Student: What is the starting design, and how does it sit? The target is an RNA-binding protein from Bacteroidota, or possibly one domain of it: MKPQTTKLPPRVVIFPKDVENITGRRGRTARKLLQKIRDALGKSKNDFITVKEFCLFTGIDEELVKDFLHL

The binder is an antibody Fv, numbered sequentially along each chain: VH: QVQLVQSGAEVKKPGASVKVSCKASGYTSGGYEINWVRQAPGQGLEWMGWITPGSGTTNYAQKVQGRVTMTADTSTSTAYMDLRSLRSDDTAVYYCARKPLLPPLRERIVWGQGTTVTVSS VL: DIVMTQTPLSLSVTPGQPASISCKSSQSLLQSNGFTYLYWYLQKPGQPPQLLIYKVSDRASGVPDRFSGSGSGTDFTLKISRVEAEDVGIYYCMQDNLLDSTFGQGTKVEIK

Predicted complex (target, then binder):
Amino acid sequence: MKPQTTKLPPRVVIFPKDVENITGRRGRTARKLLQKIRDALGKSKNDFITVKEFCLFTGIDEELVKDFLHL
Amino acid sequence: QVQLVQSGAEVKKPGASVKVSCKASGYTSGGYEINWVRQAPGQGLEWMGWITPGSGTTNYAQKVQGRVTMTADTSTSTAYMDLRSLRSDDTAVYYCARKPLLPPLRERIVWGQGTTVTVSS
Amino acid sequence: DIVMTQTPLSLSVTPGQPASISCKSSQSLLQSNGFTYLYWYLQKPGQPPQLLIYKVSDRASGVPDRFSGSGSGTDFTLKISRVEAEDVGIYYCMQDNLLDSTFGQGTKVEIK
């Protein structure tokens, strides 16, 4: 008898490591891209960037991004 | 309509520093970046980097990394480009350009008039 | 770094004749969203650059329809259907990948 497994939803927030994995860019460049997104959206330097916000700004397909967030 | 007015021409010795200013007038709101582009005599345009005013985030071209500092003063709507350890091949016209941060709007670029910097002994 | 290569570097044109300038990038400029941030500028003597074309083929405001841009991936072209005296200057292609920018070497267009 096995318990039914529940799939975890993908994360909704993008961190610098996710940007590195998605774009192949170095960590410093990844942080600069996220900060540029915050600046464009009028967010503070410590605000989270959502998957939707990242995809809106970069134009990367949301479904492709989500594949990197499951690990 | 936004206009960018740059500081006047500069003559410098090798090893000195220069600080060029770029003042925006007419419009002060919205997300934008200030890019710096230079052009040596008889040469093409060379991108140097950008700054987002407010946060102060910068990204510099590899060729000038370590010698350039870009800053902004949001209270005066003025951006600055400081280039250190000047060499004769830094002789150029230096342009600032204001570009919206949002990708669909980036065609709304505005250029300054240019600042001539001459580096000679 | 993305290298942008323009050909020819110099072009002498009889007024009223067409002109064509090529720009090649060292890697594809096609973004995953289908956009390509490829620009064309004209720099007239003693002036800052002025935008002619953005996103490969869109004319900037006030730019005559004799200017057209085309291309995809790594190969891009600016065409002037009928060169006029006011078109004299140096033409640059430029890529903007949202973090850095790279200009081509420039193509000088002059009237013969």

Tutor: All structures and outcomes here are computed estimates, and none has been measured. Binder residues carry the label heavy or light, and the rest belong to the target.

The Fv sits against a target helix, centred on Lys36. That lysine forms a salt bridge with heavy Glu33, lies against heavy Trp50 and makes a backbone hydrogen bond with light Leu98, though the like charge of heavy Arg106 is close by. Heavy CDR2 runs along target Lys32, Gln35 and Asp39, heavy CDR3 reaches Ala40 and Phe57, and the light chain also meets Arg25, Leu33 and Gly59.

Student: What does asparagine in place of heavy Ser55 do?

Tutor: The mutant ranks worse than the incumbent, our best design so far. In heavy CDR2, both residues hydrogen-bond to target Asp39, and the larger asparagine also rests against it. These contacts don't explain the drop.

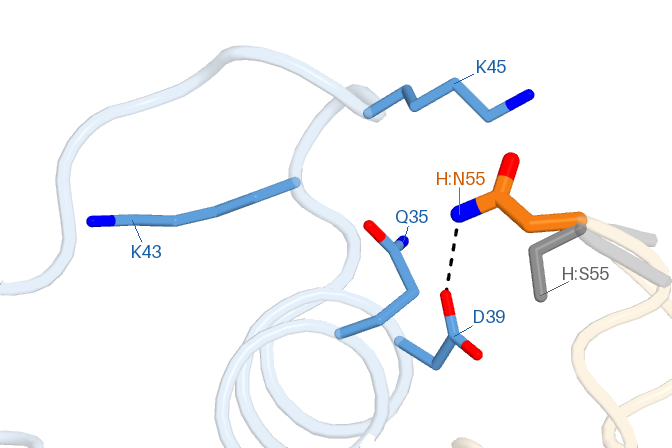
Asparagine (orange) in place of heavy Ser55 (gray), with target Gln35, Asp39 and Lys43 in blue. These views use one predicted model apiece and draw its polar contacts as dashes; the text follows the consensus of the predictions, so the two can differ.

Student: How about methionine in place of heavy Pro103, with threonine in place of light Ser32?

Tutor: That pair is predicted to be harmful. The proline lies against target Phe57, while the serine only grazes Gly59 and Ile60. The mutant has no reliable pose. Losing proline's rigidity may loosen heavy CDR3, but neither replacement can be blamed individually.

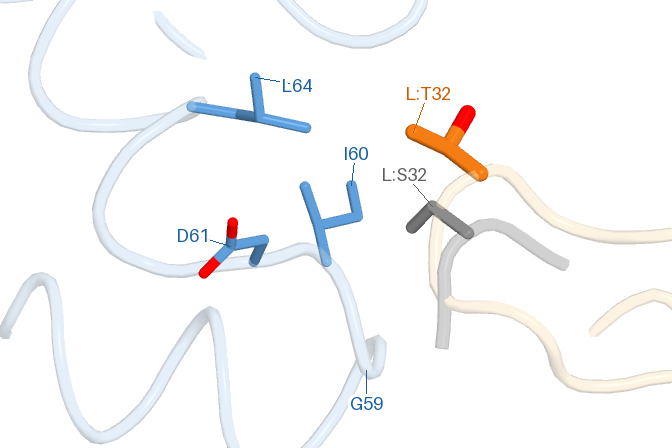
Threonine in place of light Ser32, laid onto the earlier pose beside target Gly59 and Ile60.

Student: And serine in place of heavy Asn59, with tryptophan in place of light Leu99?

Tutor: It ranks worse. Both original residues touch target Lys32, and the leucine, in light CDR3, also meets Arg25 and Leu33. The new contacts are uncertain, though shrinking one side chain and enlarging the other could spoil the fit around Lys32.

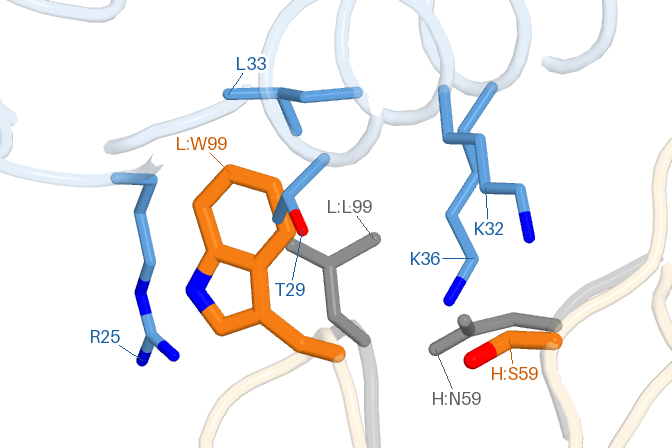
Serine in place of heavy Asn59 and tryptophan in place of light Leu99, near target Arg25, Lys32 and Leu33.

Student: What about asparagine in place of heavy Leu101, plus tryptophan in place of light Leu98?

Tutor: This one ranks far worse. Heavy Leu101 covers target Lys36, Asp39 and Ala40, and light Leu98 has the backbone hydrogen bond with Lys36. No dependable pose emerges. A polar amide may suit that helix surface poorly, or the tryptophan may crowd it.

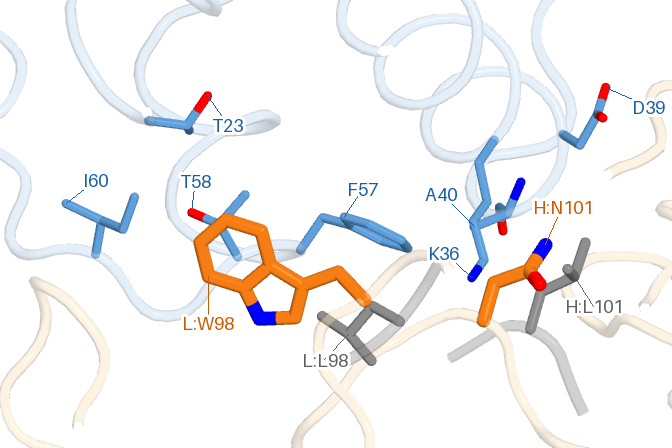
Asparagine in place of heavy Leu101 and tryptophan in place of light Leu98, near target Lys36, Ala40 and Thr58.

Student: Suppose we take tyrosine in place of heavy Thr57 and methionine in place of light Leu99.

Tutor: Together they are predicted to be harmful. The threonine rests on target Gln35, and the leucine on Arg25, Lys32 and Leu33. Compact, branched side chains may fit better than these longer ones, but the mutant cannot be placed with confidence.

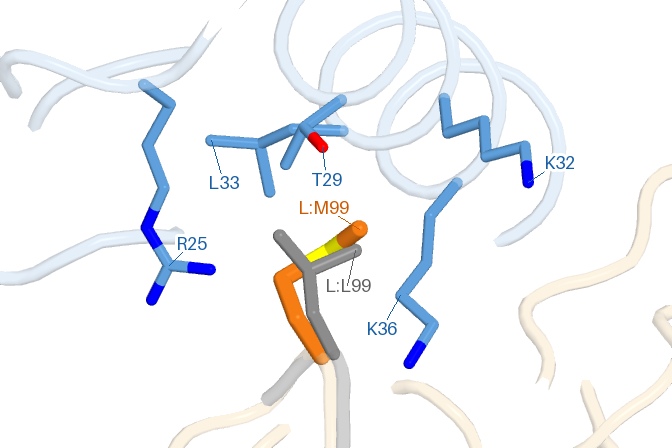
Methionine in place of light Leu99, near target Arg25, Lys32 and Leu33.

Student: What if tyrosine in place of heavy Thr57 comes with tryptophan in place of heavy Asn59?

Tutor: Then the design ranks far worse. Small polar residues facing target Gln35 and Lys32 become large aromatics. Crowding between heavy CDR2 and the helix is plausible, although there is no trustworthy pose to show it.

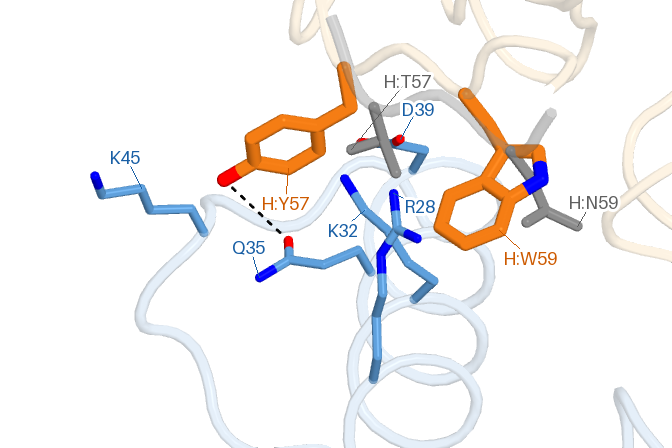
Tyrosine in place of heavy Thr57 and tryptophan in place of heavy Asn59, near target Lys32 and Gln35.

Student: How does leucine in place of heavy Glu33 fare?

Tutor: It is predicted to be very harmful. This heavy CDR1 glutamate pairs with the positive charge of target Lys36, which leucine cannot do. The mutant's pose is unresolved, but so large an effect from a lone replacement suggests that the salt bridge is an anchor.

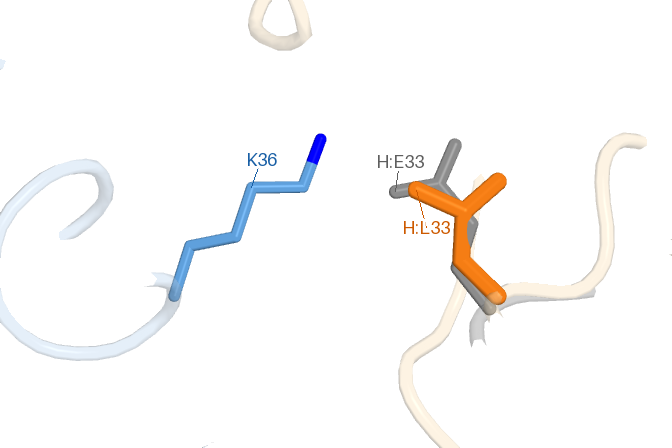
Leucine in place of heavy Glu33, laid onto the earlier pose beside target Lys36.

Student: And proline in place of heavy Thr52?

Tutor: That ranks worse. Threonine both touches target Asp39 and hydrogen-bonds to it, whereas proline keeps only the touch. Proline has no donor to offer a carboxylate, which probably accounts for the loss.

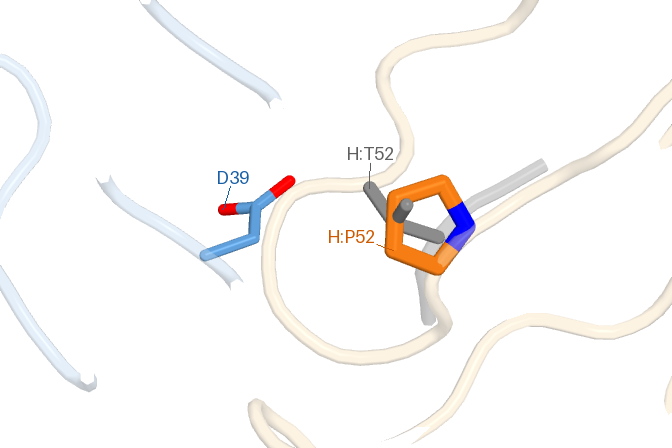
Proline in place of heavy Thr52, beside target Asp39.

Student: What comes of arginine in place of heavy Ser55, with serine in place of light Asn97?

Tutor: The combination is predicted to be harmful. Beforehand, heavy Ser55 hydrogen-bonds to target Asp39, and light Asn97, in CDR3, brushes Arg25. Afterwards the pose is too uncertain to reveal a cause.

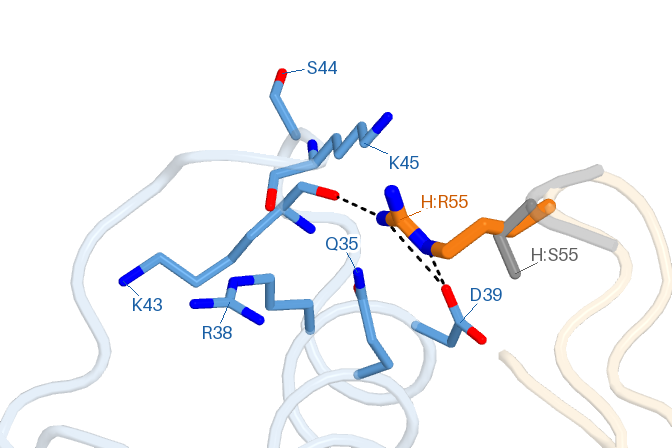
Arginine in place of heavy Ser55, near target Gln35, Arg38 and Asp39.

Student: And arginine in place of heavy Ser55, with histidine in place of light Asn33?

Tutor: It ranks about the same, so the starting design remains the incumbent. Arginine forms a salt bridge with target Asp39, lies along Gln35 and hydrogen-bonds to the Lys43 backbone. Histidine gives up asparagine's contact with Gly59 and only skims Ile60. Elsewhere, heavy Thr57 gains a hydrogen bond to Asp39, and light Phe35 meets Gly59. Gains and losses may cancel, and extra contacts need not improve a design.

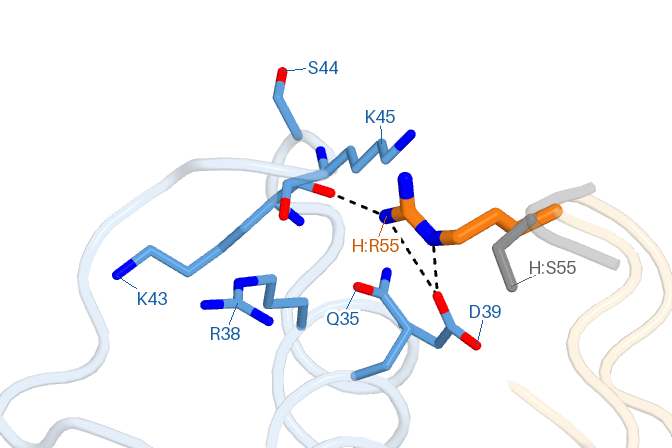
Arginine in place of heavy Ser55, near target Gln35, Asp39 and Lys43.

Student: How about tyrosine in place of heavy Gly54, with phenylalanine in place of light Ser32?

Tutor: This mutant ranks better and becomes the incumbent. Where glycine has no lasting contact, tyrosine lies against target Asp39 and Gly42 and hydrogen-bonds to the Gly42 backbone. In light CDR1, serine's faint touch on Gly59 and Ile60 gives way to a ring against the hydrophobic Ile60 and Leu64. Both aromatics seem to cover unused surface at the edges of the site, though their contributions cannot be separated.

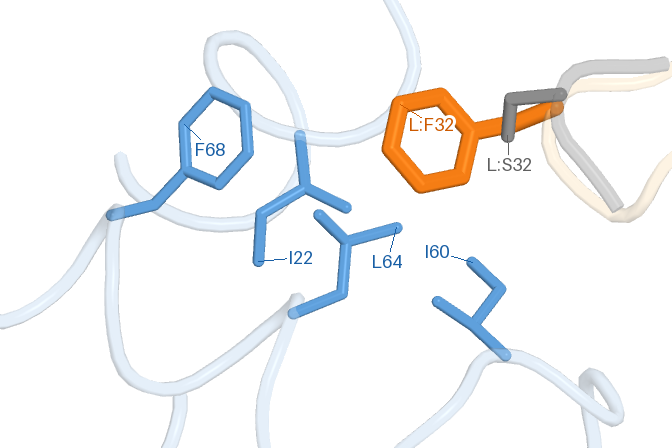
Phenylalanine in place of light Ser32, with the old binder laid onto the new pose, near target Ile60 and Leu64.

Student: What does phenylalanine in place of heavy Leu102 do?

Tutor: It is predicted to be helpful and is carried forward. In the incumbent, this heavy CDR3 leucine touches target Phe57, and phenylalanine keeps that partner. Its broader ring probably fits the hydrophobic patch more fully.

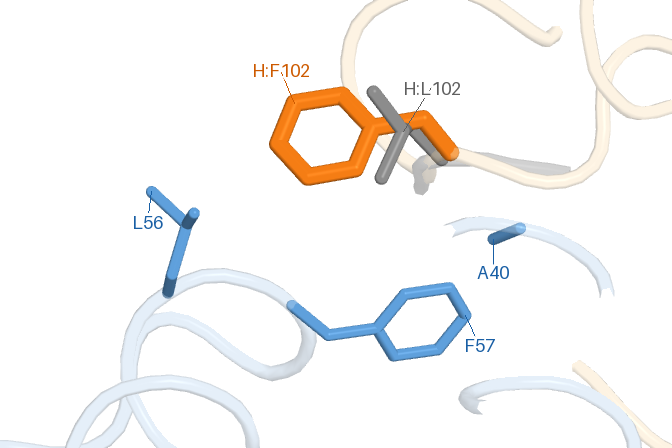
Phenylalanine in place of heavy Leu102, near target Ala40, Leu56 and Phe57.

Student: And tyrosine in place of light Phe35?

Tutor: The replacement is predicted to be harmless, but brings no gain and is not kept. Neither ring holds a steady contact with the target here, so the added hydroxyl presumably has nothing to engage.

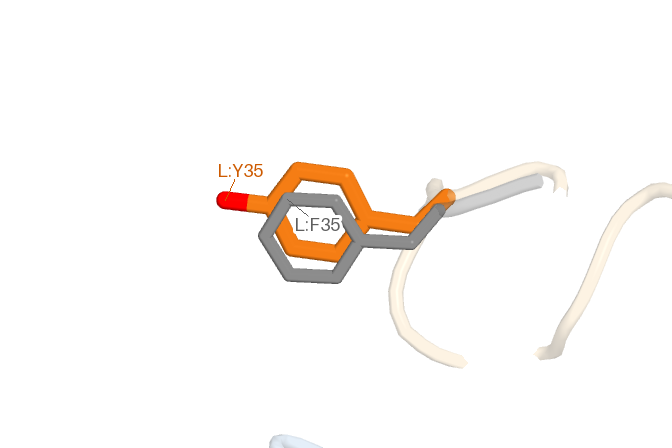
Tyrosine in place of light Phe35, with no target residue near enough to draw.

Student: What about serine in place of heavy Pro104, with glycine in place of light Asn33?

Tutor: The pair ranks better, and both are kept. Neither residue at heavy position 104 steadily touches the target. In the incumbent, light Asn33 hydrogen-bonds to the target Thr58 backbone and rests on Gly59 and Ile60, whereas glycine merely grazes Gly59 and Asp61. However, light Tyr37 now bonds to that backbone, light Phe35 meets Gly59, and light Leu98 meets target Leu33. Glycine may let its neighbours settle closer, though the serine could also act through loop shape.

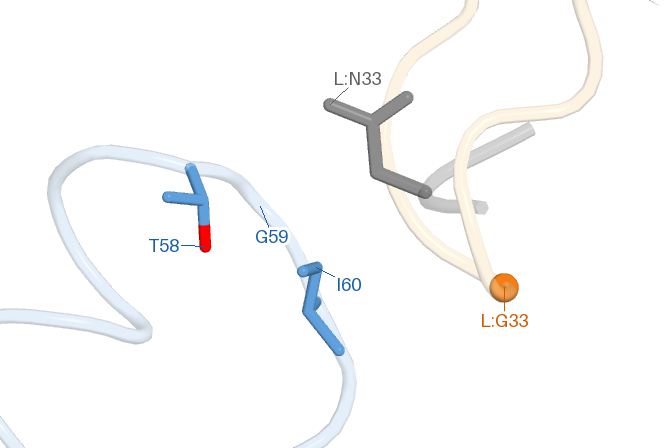
Glycine in place of light Asn33, near target Thr58, Gly59 and Ile60.

Student: Suppose we take threonine in place of heavy Gly30 and serine in place of heavy Thr58.

Tutor: The ranking is essentially unchanged, and the incumbent stays. Heavy position 30 has no steady contact either way. Serine preserves the backbone hydrogen bond with target Lys32, which probably doesn't need threonine's methyl group. Light Asn97 loses its packing against Arg25 at no evident cost.

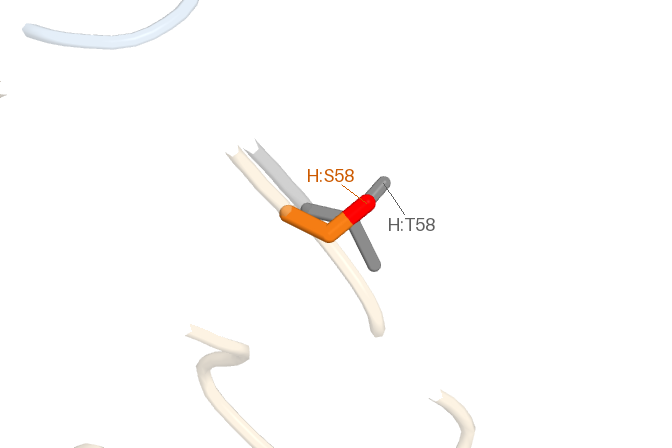
Serine in place of heavy Thr58, with no target residue near enough to draw.

Student: How does tryptophan in place of heavy Leu101 fare?

Tutor: It ranks far worse and is dropped. Tryptophan keeps leucine's contacts with target Lys36 and Ala40 but trades Asp39 for Phe57. The hydrogen bond from light Tyr37 shifts from the Thr58 backbone to that of Phe57, and light Phe35 gains packing and a backbone hydrogen bond with target Thr58. Even the close approach of heavy Arg106 to Lys36 disappears. These contacts don't readily explain the loss, but a bulky ring at the centre may disturb the overall fit.

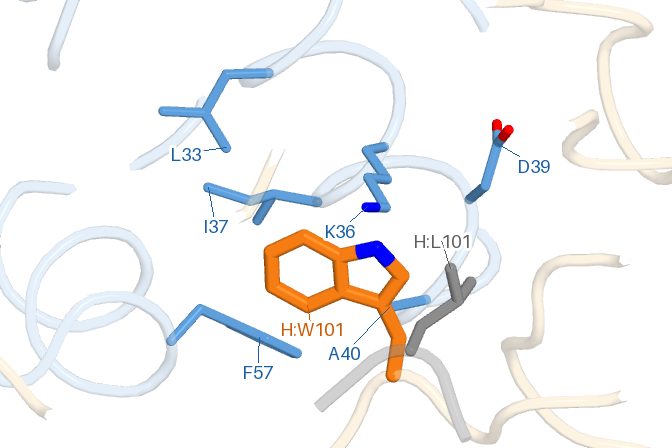
Tryptophan in place of heavy Leu101, near target Lys36, Asp39, Ala40 and Phe57.

Student: Which design is best overall?

Tutor: The one carrying heavy Tyr54, Phe102 and Ser104, with light Phe32 and Gly33: VH: QVQLVQSGAEVKKPGASVKVSCKASGYTSGGYEINWVRQAPGQGLEWMGWITPYSGTTNYAQKVQGRVTMTADTSTSTAYMDLRSLRSDDTAVYYCARKPLFPSLRERIVWGQGTTVTVSS VL: DIVMTQTPLSLSVTPGQPASISCKSSQSLLQFGGFTYLYWYLQKPGQPPQLLIYKVSDRASGVPDRFSGSGSGTDFTLKISRVEAEDVGIYYCMQDNLLDSTFGQGTKVEIK

It ranks far better than the start, and its predicted interface is moderately confident. Heavy Phe102 now lies among target Ala40, Leu41, Leu56 and Phe57. Light Phe32 meets Thr23 instead of Ile60 and Leu64, so its exact role is less certain.

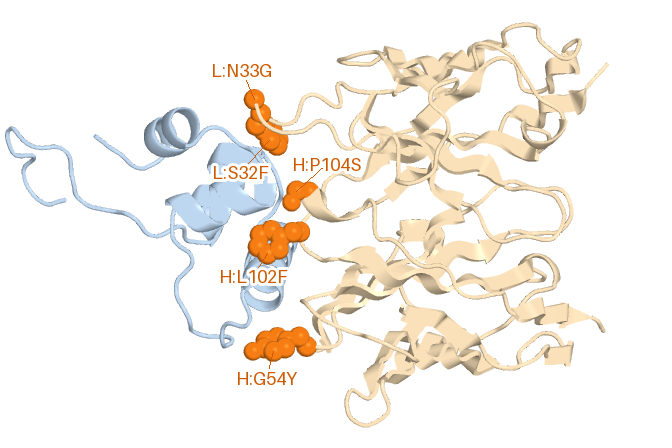
The whole final complex, with the target pale blue, the binder pale orange and the side chains that differ from the start as orange spheres.

Student: So what does this target want from a binder?

Tutor: The predictions favor a negative charge at heavy position 33 for target Lys36, surrounded by heavy Trp50, light Leu98 and a medium-sized hydrophobic residue at heavy position 101. They favor small hydrogen-bond donors at heavy positions 52 and 55 for Asp39, although arginine at the latter is tolerated in one pairing, and an aromatic ring at heavy position 102 for the Phe57 patch.

On paired evidence only, they also favor aromatics at heavy position 54 and light position 32, and glycine at light position 33 alongside serine at heavy position 104. Paired results likewise argue for leaving heavy Thr57, Asn59 and Pro103 and light Leu99 alone. Above all, the predictions favor designs that avoid breaking the Lys36 salt bridge or pushing bulky rings into the already occupied centre of the site.